Design review of a minibinder against a bacterial thioesterase

The target was a bacterial thioesterase.

Target sequence: MFETYRGIVYPQQEDHMGHMNVAWYTSKFDEATWHMLAHIGITPAYIRESNKGMAALEITYKYLAEVSAGDLLVVRSEIKEVRDKTILFKHTMFEAINDTPVATMQAVGMHMDREIRKSCPFPPHVKERCETLLLEPTA

Starting minibinder sequence: MDDIEEFKAMFLKQKLQALDFMRQVLEARAKKKGKAGEKVIDDVLAELEEEVKEIAGELDEISYDEARRRVFNKMVAAQNRIDEAVAKL

Here is the predicted structure of the unmutated complex.
């Protein structure tokens, strides 16, 4: 797993019960996805220059624990599978001090030509990086 | 994506999965309120689902970023409604 987000829960992100609102769990996972995509070579520059990006096909979330304002968060991500046009990936959000998992997101992401709105193969450098990450031992 | 209708369907599917996550959290928080808590959650999330379908249907008229912002705001409002109603049980 590699780090894709680090932050804190702000007071305005809490609900009336003093816990982080569900929408903010998904927002922080979205930030982690952007950092993961950059890590495999799908950077904002890549998207602008090629007009190719990623779309989520399937997402599964799991809730494990609540968090509150002042809690420190880290998201760690892993590539679980790579195909010609898709990746399977997972984010795990942790409370950062105790390394306690608080939520997970697993998703299938599809590489897309945004001009014609069709799936397309990953460029070799992205696929090779994903394959390298798949060969690394998991902790 | 072959056309705009596939794009709308994919957006909707993604957001309905986020609503499923929202249900998981809210049911865990309302566990001791039993069936009454479950009904509040079911009723509000059914309304939210219809609102999300409407937003997804507008993707040929509004930007993806605007649609995401509207869904985010609807989720926050729905959770606040649920929290207030469950607290009164």
């Amino acid at each position: 797993m590699f780090e894709t987000y680090r932050g804190i829960v702000y007071p305005q992100q809490e609900d009336h019960m003093g816990h982080m609102n569900v929408a903010w769990y998904t927002s922080k996972f979205d930030e982690a996805t952007w950092h993961m995509l950059a890590h495999i070579g799908i950077t904002p520059a890549y998207i602008r220059e090629s007009n190719k990006g990623m779309a989520a096909l399937e997402i599964t979330y799991k809730y494990l624990a609540e968090v509150s304002a002042g809690d420190l968060l880290v998201v760690r991500s892993e590539i679980k599978e790579v195909r010609d046009k898709t990746i399977l990936f997972k984010h795990t959000m942790f409370e950062a001090i105790n390394d306690t998992p608080v939520a997970t997101m697993q998703a299938v992401g599809m590489h897309m030509d945004r001009e014609i709105r069709k799936s397309c193969p990953f460029p070799p450098h992205v696929k090779e990086r994903c394959e390298t990450l798949l060969l690394e031992p998991t902790a | 994506m072959d056309d705009i209708e596939e794009f709308k369907a994919m957006f909707l599917k993604q957001k309905l999965q986020a609503l499923d996550f929202m249900r998981q959290v809210l049911e865990a928080r309302a566990k001791k309120k039993g069936k009454a808590g479950e009904k509040v959650i079911d009723d509000v999330l059914a309304e939210l689902e219809e609102e999300v379908k409407e937003i997804a249907g507008e993707l040929d008229e509004i930007s993806y970023d605007e649609a995401r912002r509207r869904v985010f705001n609807k989720m926050v409002a729905a959770q606040n409604r649920i929290d207030e109603a469950v607290a009164k049980l």

All structures and binding outcomes here were predicted from models of the interface, and none was measured.

The first variant combined Ile4Ser and Gln79Lys, and its predicted affinity was far lower than the starting design's. Gln79, on the binder's third helix, had hydrogen-bonded to target Asp15, Asn21 and the Val22 backbone, whereas Ile4 only grazed target Arg117. Lysine might have paired with the aspartate but cannot both donate and accept hydrogen bonds as an amide does. Position 79 was the likelier cause, though the variant had no reliable pose to check.

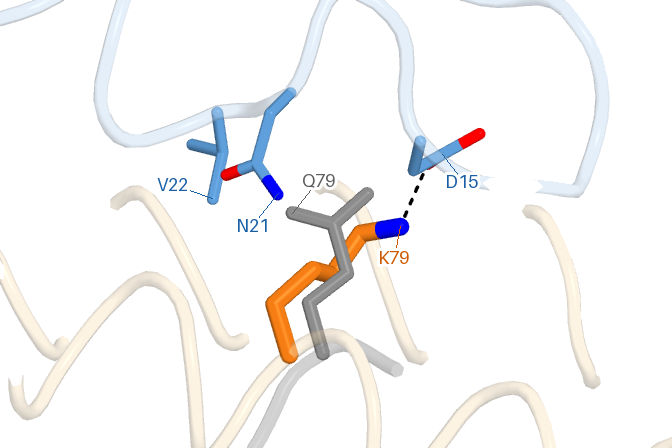
Gln79Lys is shown beside target Asp15, Asn21 and Val22, with the old side chain gray, the new one orange and target residues blue. Dashes in these pictures mark polar contacts in a single prediction; the discussion ignores those that don't recur across predictions.

Met1Gln with Gln79Arg was much less likely to bind, by the model, and the starting design remained the current lead. Binder Met1 had no lasting target contact, so suspicion again fell on position 79. The model could not place this variant with confidence, but a long, charged side chain plausibly fitted poorly among the glutamine's partners.

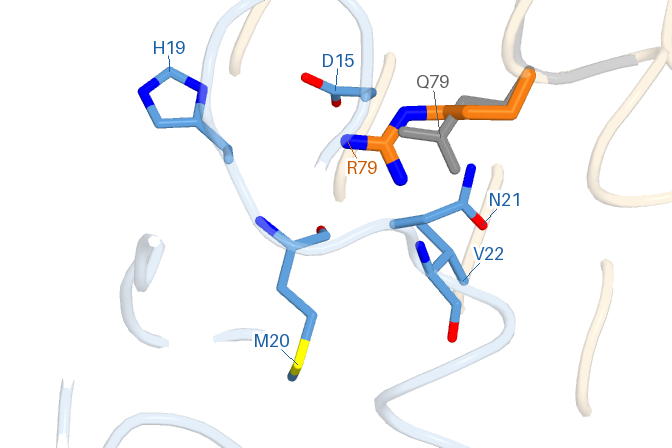
Gln79Arg, laid onto the earlier design's pose, is shown near target Asp15, Asn21 and Val22.

Pairing Met1Asp with Gln24Phe lowered predicted affinity sharply and left no dependable pose. Gln24, on the binder's first helix, had hydrogen-bonded to the backbone of target Tyr61 and Tyr63. A phenyl ring cannot satisfy those polar groups along the strand, which probably mattered more than the change at the binder's tip.

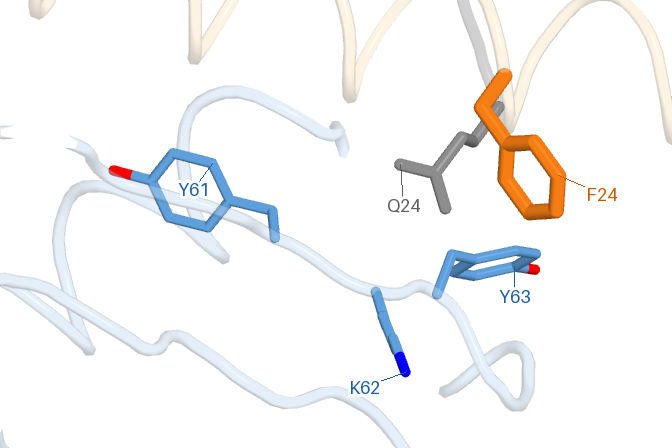
Gln24Phe is shown beside target Tyr61, Lys62 and Tyr63.

A variant carrying Gln24Tyr and Arg68Asn was far less likely to bind, by the model, and its placement was uncertain. Tyrosine offers a hydroxyl, but on a rigid ring that probably could not reproduce the glutamine's backbone bonds. Binder Arg68, on the third helix, had only brushed target Asp30, although a contribution from its loss could not be excluded.

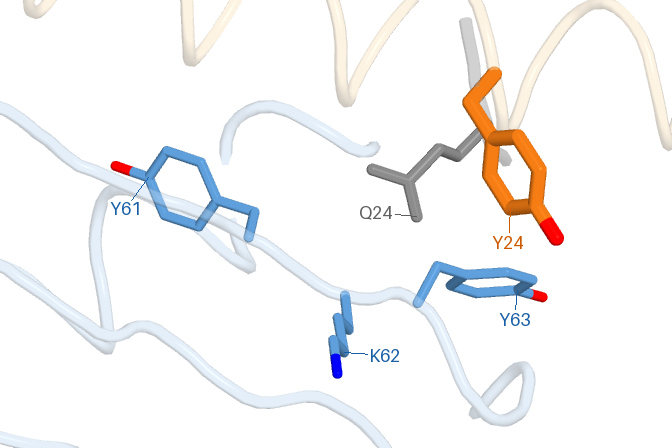
Gln24Tyr is shown against target Tyr61, Lys62 and Tyr63.

Ala18Gln and Ala28Glu, both on the first helix, left predicted affinity about the same and were not kept. Binder Gln18 rested against target Thr26 and Tyr61, which the alanine had scarcely reached, and Glu28 lay against target Tyr63 as Ala28 had. There seemed to be room for larger side chains, but filling it brought no net gain.

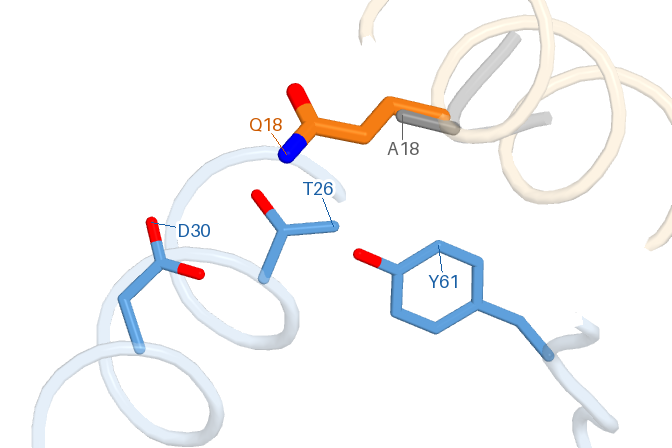
Ala18Gln is shown with target Thr26, Asp30 and Tyr61.

With Lys13Val and Phe21Arg, predicted affinity fell steeply, and no trustworthy pose emerged. Phe21, on the binder's first helix, had nestled among target Val22, Tyr25, Thr26, Tyr61, Lys62 and Tyr63, while Lys13 made only glancing contact with target Leu57 and Glu58. Burying a charge in that largely aromatic pocket would be costly, making the arginine the more probable cause.

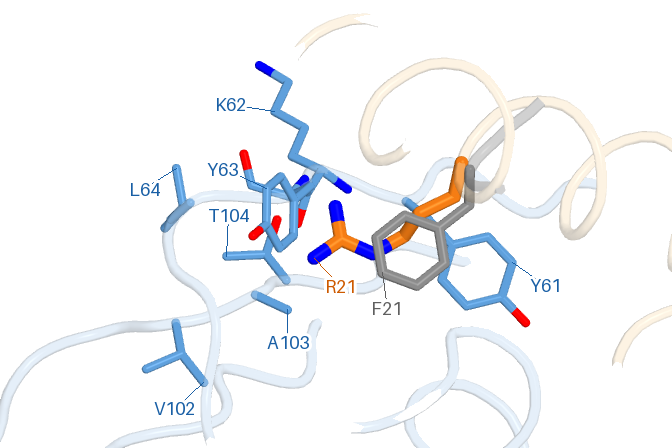
Phe21Arg, laid onto the earlier design's pose, is shown near target Tyr61, Lys62 and Tyr63.

Asn80Gln alone made no appreciable difference to predicted affinity and was set aside. The asparagine, on the binder's third helix, had sat just within reach of target Asp15 and His16, and the longer glutamine found no stable partner. Binder Glu84 also lost contact with target His16, suggesting that these peripheral contacts counted for little in this design.

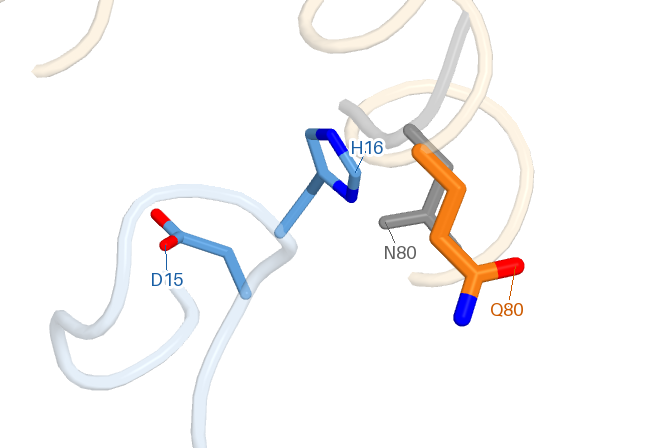
Asn80Gln is shown near target Asp15 and His16.

Gln14Ala was about as likely to bind as the current lead, by the model, and was not adopted. The glutamine, on the first helix, had leaned on target Ile59, while alanine only skimmed it and target Ala56. Elsewhere, binder Arg68 gained a salt bridge to target Asp30, and binder Gln24 lost its bond to the target Tyr63 backbone. Either the glutamine contributed little or these shifts offset its loss.

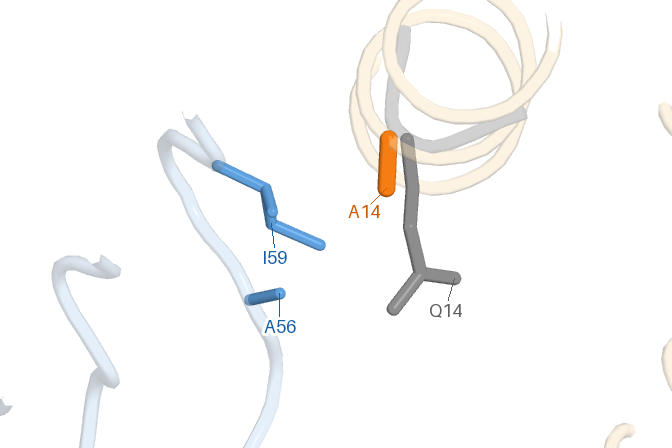
Gln14Ala is shown beside target Ala56 and Ile59.

Met10Leu together with Leu26Met gave a far higher predicted affinity, and this variant became the current lead. Contacts at these first-helix positions did not explain the gain. Binder Met10 had lightly touched target Ala55, Ala56, Leu57 and Met112, Leu10 grazed only Ala56 and Leu57, and position 26 had no persistent target contact before or after. Elsewhere, binder Lys13 and Arg68 formed salt bridges with target Glu58 and Asp30, respectively, and binder Val76 met target Asn21, while binder Arg29 left target His19. The helices may have settled differently, but neither substitution could be credited alone.

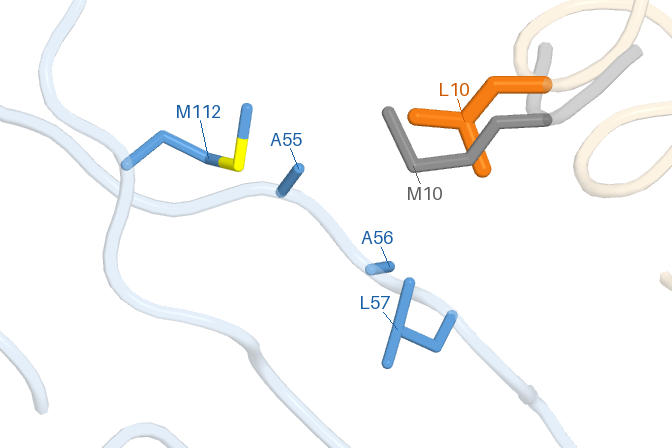
Met10Leu is shown with target Ala55, Ala56, Leu57 and Met112.

Phe21Leu with Asn80Asp was less likely to bind than the current lead, by the model. Leucine kept contact with target Val22, Tyr61 and Tyr63 but no longer reached Tyr25, Thr26 or Lys62, apparently underfilling the pocket. Binder Asn80 by now hydrogen-bonded to the side chain and backbone of target His16, whereas aspartate merely rested against it. Binder Val76 also parted from target Asn21. Either substitution could have caused the decline.

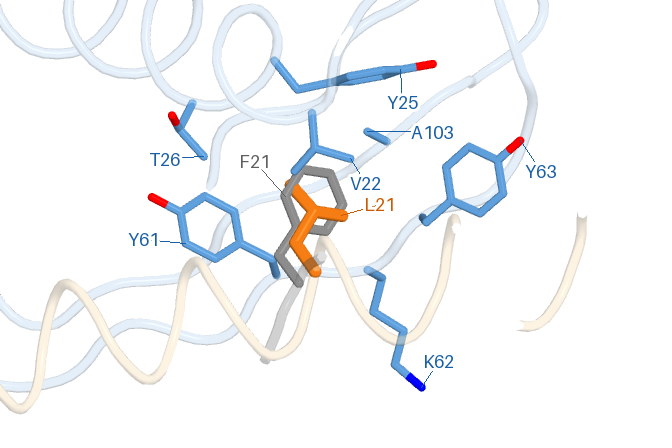
Phe21Leu is shown among target Val22, Tyr25, Thr26, Tyr61, Lys62 and Tyr63.

Predicted affinity rose with Tyr64Ala and Asp83Asn, and both third-helix substitutions passed into the current lead. Binder Asp83 had held a negative charge close to target Asp15. Asparagine replaced that repulsion with a hydrogen bond and stayed against target Met17. This was the likelier source of the gain, since position 64 had no regular target contact, though the two were not tested apart. The gain came despite the loss of the binder's Lys13 and Arg68 salt bridges and of the hydrogen bond from binder Gln79 to target Asn21.

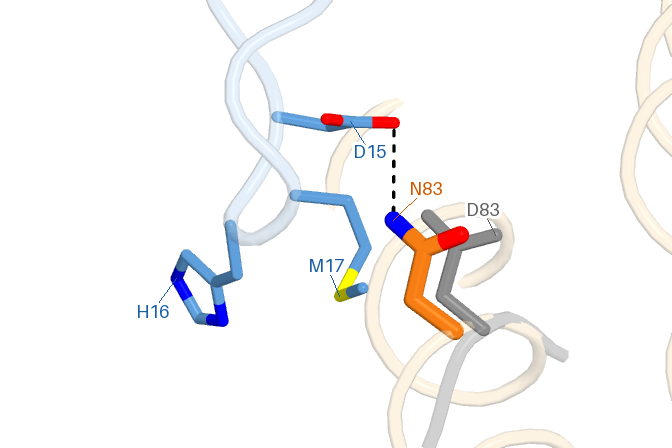
Asp83Asn is shown beside target Asp15, His16 and Met17.

Arg29Gln left predicted affinity essentially unchanged and was not carried forward. The arginine, on the binder's first helix, had formed salt bridges with target Asp15 and Glu66 and lain against His19. Glutamine kept only a hydrogen bond to Glu66, while binder Lys13 regained its pairing with target Glu58. The arginine's salt bridges may have been worth little, as is common near solvent, or their loss may have been compensated.

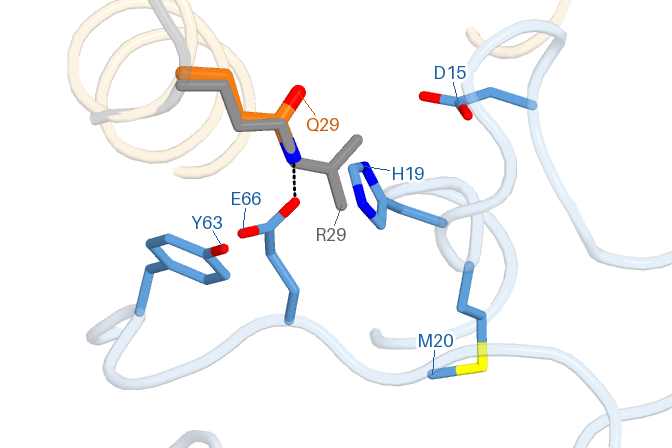
Arg29Gln is shown with target Asp15, His19 and Glu66.

The single substitution Gln79Asn was more likely to bind, by the model, and became the current lead. Asparagine preserved the hydrogen bonds to target Asp15 and the Val22 backbone and still sat against Asn21. Binder Val76 gained a backbone hydrogen bond to target Asn21, and binder Phe72 reached target Ser27. Presenting the same amide on a side chain one carbon shorter probably let the third helix sit more snugly.

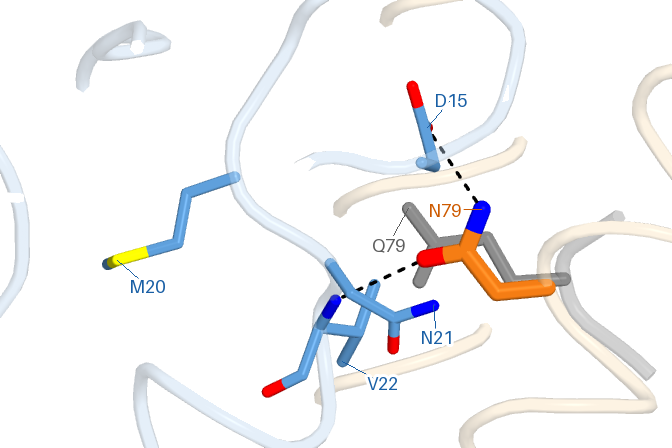
Gln79Asn is shown beside target Asp15, Asn21 and Val22.

Asn79Phe on its own brought a much lower predicted affinity. The ring pressed against target Asp15, Asn21 and Val22 but made none of the asparagine's hydrogen bonds. Binder Asn80 also lost its bonds to target His16, and binder Phe72 left target Ser27, losses that a new bond from binder Arg29 to target Tyr63 did not redeem. The bulk presumably shifted the helix while covering polar groups without satisfying them.

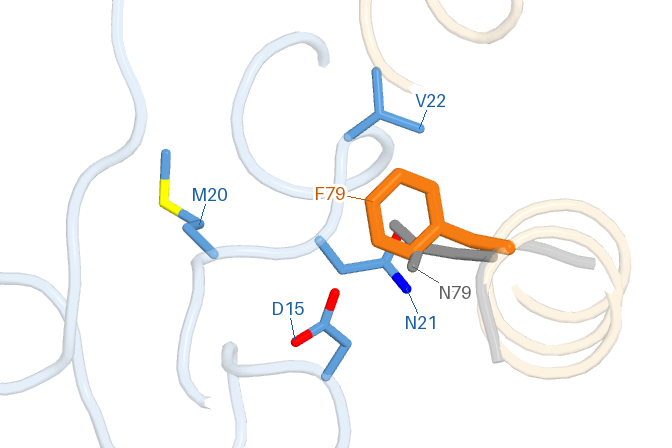
Asn79Phe is shown against target Asp15, Asn21 and Val22.

Combining Phe72Trp with Asn79Gln made the binder far less likely to bind, by the model. Tryptophan retained contact with target Ala23 and Trp24 but not Ser27, and glutamine kept the usual hydrogen bonds at position 79. Binder Val76 lost its backbone bond to target Asn21, while binder Met75 and Gln14 came away from target Ala23 and Ile59, respectively. Restoring glutamine undid an earlier gain, and the larger ring may have added to the damage by propping the helix away.

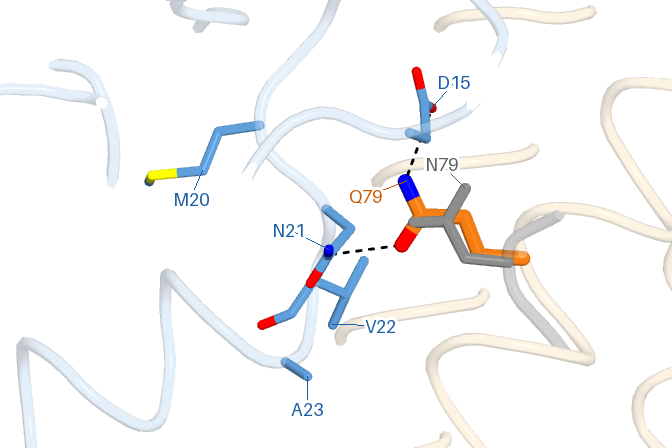
Asn79Gln is shown with target Asp15, Asn21, Val22 and Ala23.

Lys13Asn and Gln17Asp, on the first helix, left the binder about as likely to bind, by the model, so the current lead stood. Asn13 gave up the lysine's salt bridge to target Glu58 and its hydrogen bond to the Leu57 backbone. Asp17 lost the glutamine's contacts with Glu58 but still touched target Ile59 and bonded to its backbone. The contacts with Glu58 therefore appeared dispensable.

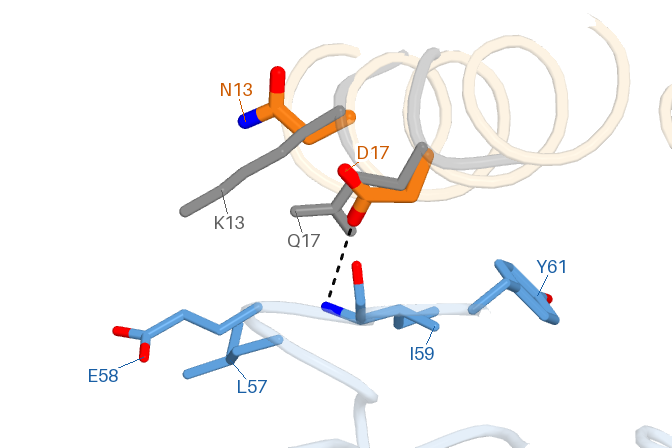
Gln17Asp and Lys13Asn are shown along target Leu57, Glu58 and Ile59.

The best design carried Met10Leu, Leu26Met, Tyr64Ala, Gln79Asn and Asp83Asn. Its predicted affinity was far higher than the starting design's, and its interface was modelled with confidence.

Final minibinder sequence: MDDIEEFKALFLKQKLQALDFMRQVMEARAKKKGKAGEKVIDDVLAELEEEVKEIAGELDEISADEARRRVFNKMVAANNRINEAVAKL

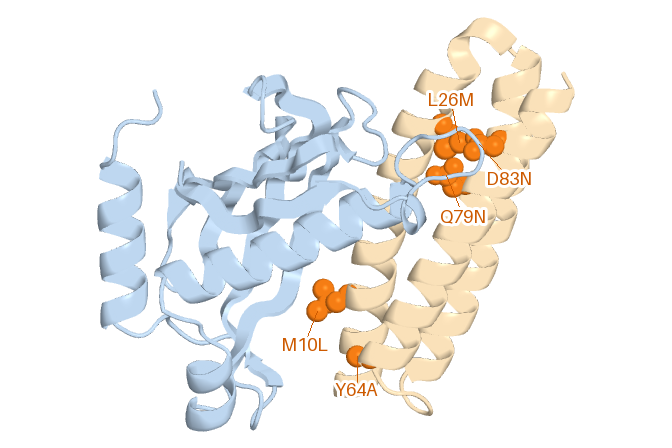
The final complex is shown with the target pale blue, the binder pale orange and the side chains that differ from the start as orange spheres.

On the binder's first helix, the predictions favored phenylalanine at position 21, filling the pocket around target Val22, Tyr25, Tyr61 and Tyr63, and glutamine at 24, bonding to the target strand's backbone. Variants with leucine or arginine at 21, or an aromatic ring at 24, fared worse, though each carried a second substitution. Leu10 and Met26 were favored as a pair, for unclear reasons. Binder positions 13, 14, 17, 18, 28 and 29 tolerated the substitutions that left the pose intact, and salt bridges were a poor guide to predicted affinity.

On the third helix, the predictions favored small, neutral amides facing the target loop from Asp15 to Asn21. The clearest preference was for asparagine at binder position 79, with support from paired substitutions for asparagine at 80 and 83, and for keeping phenylalanine at 72 against target Ala23, Trp24 and Ser27. They argued against bulky or long, positively charged side chains at 79, and against placing a negative charge beside target Asp15.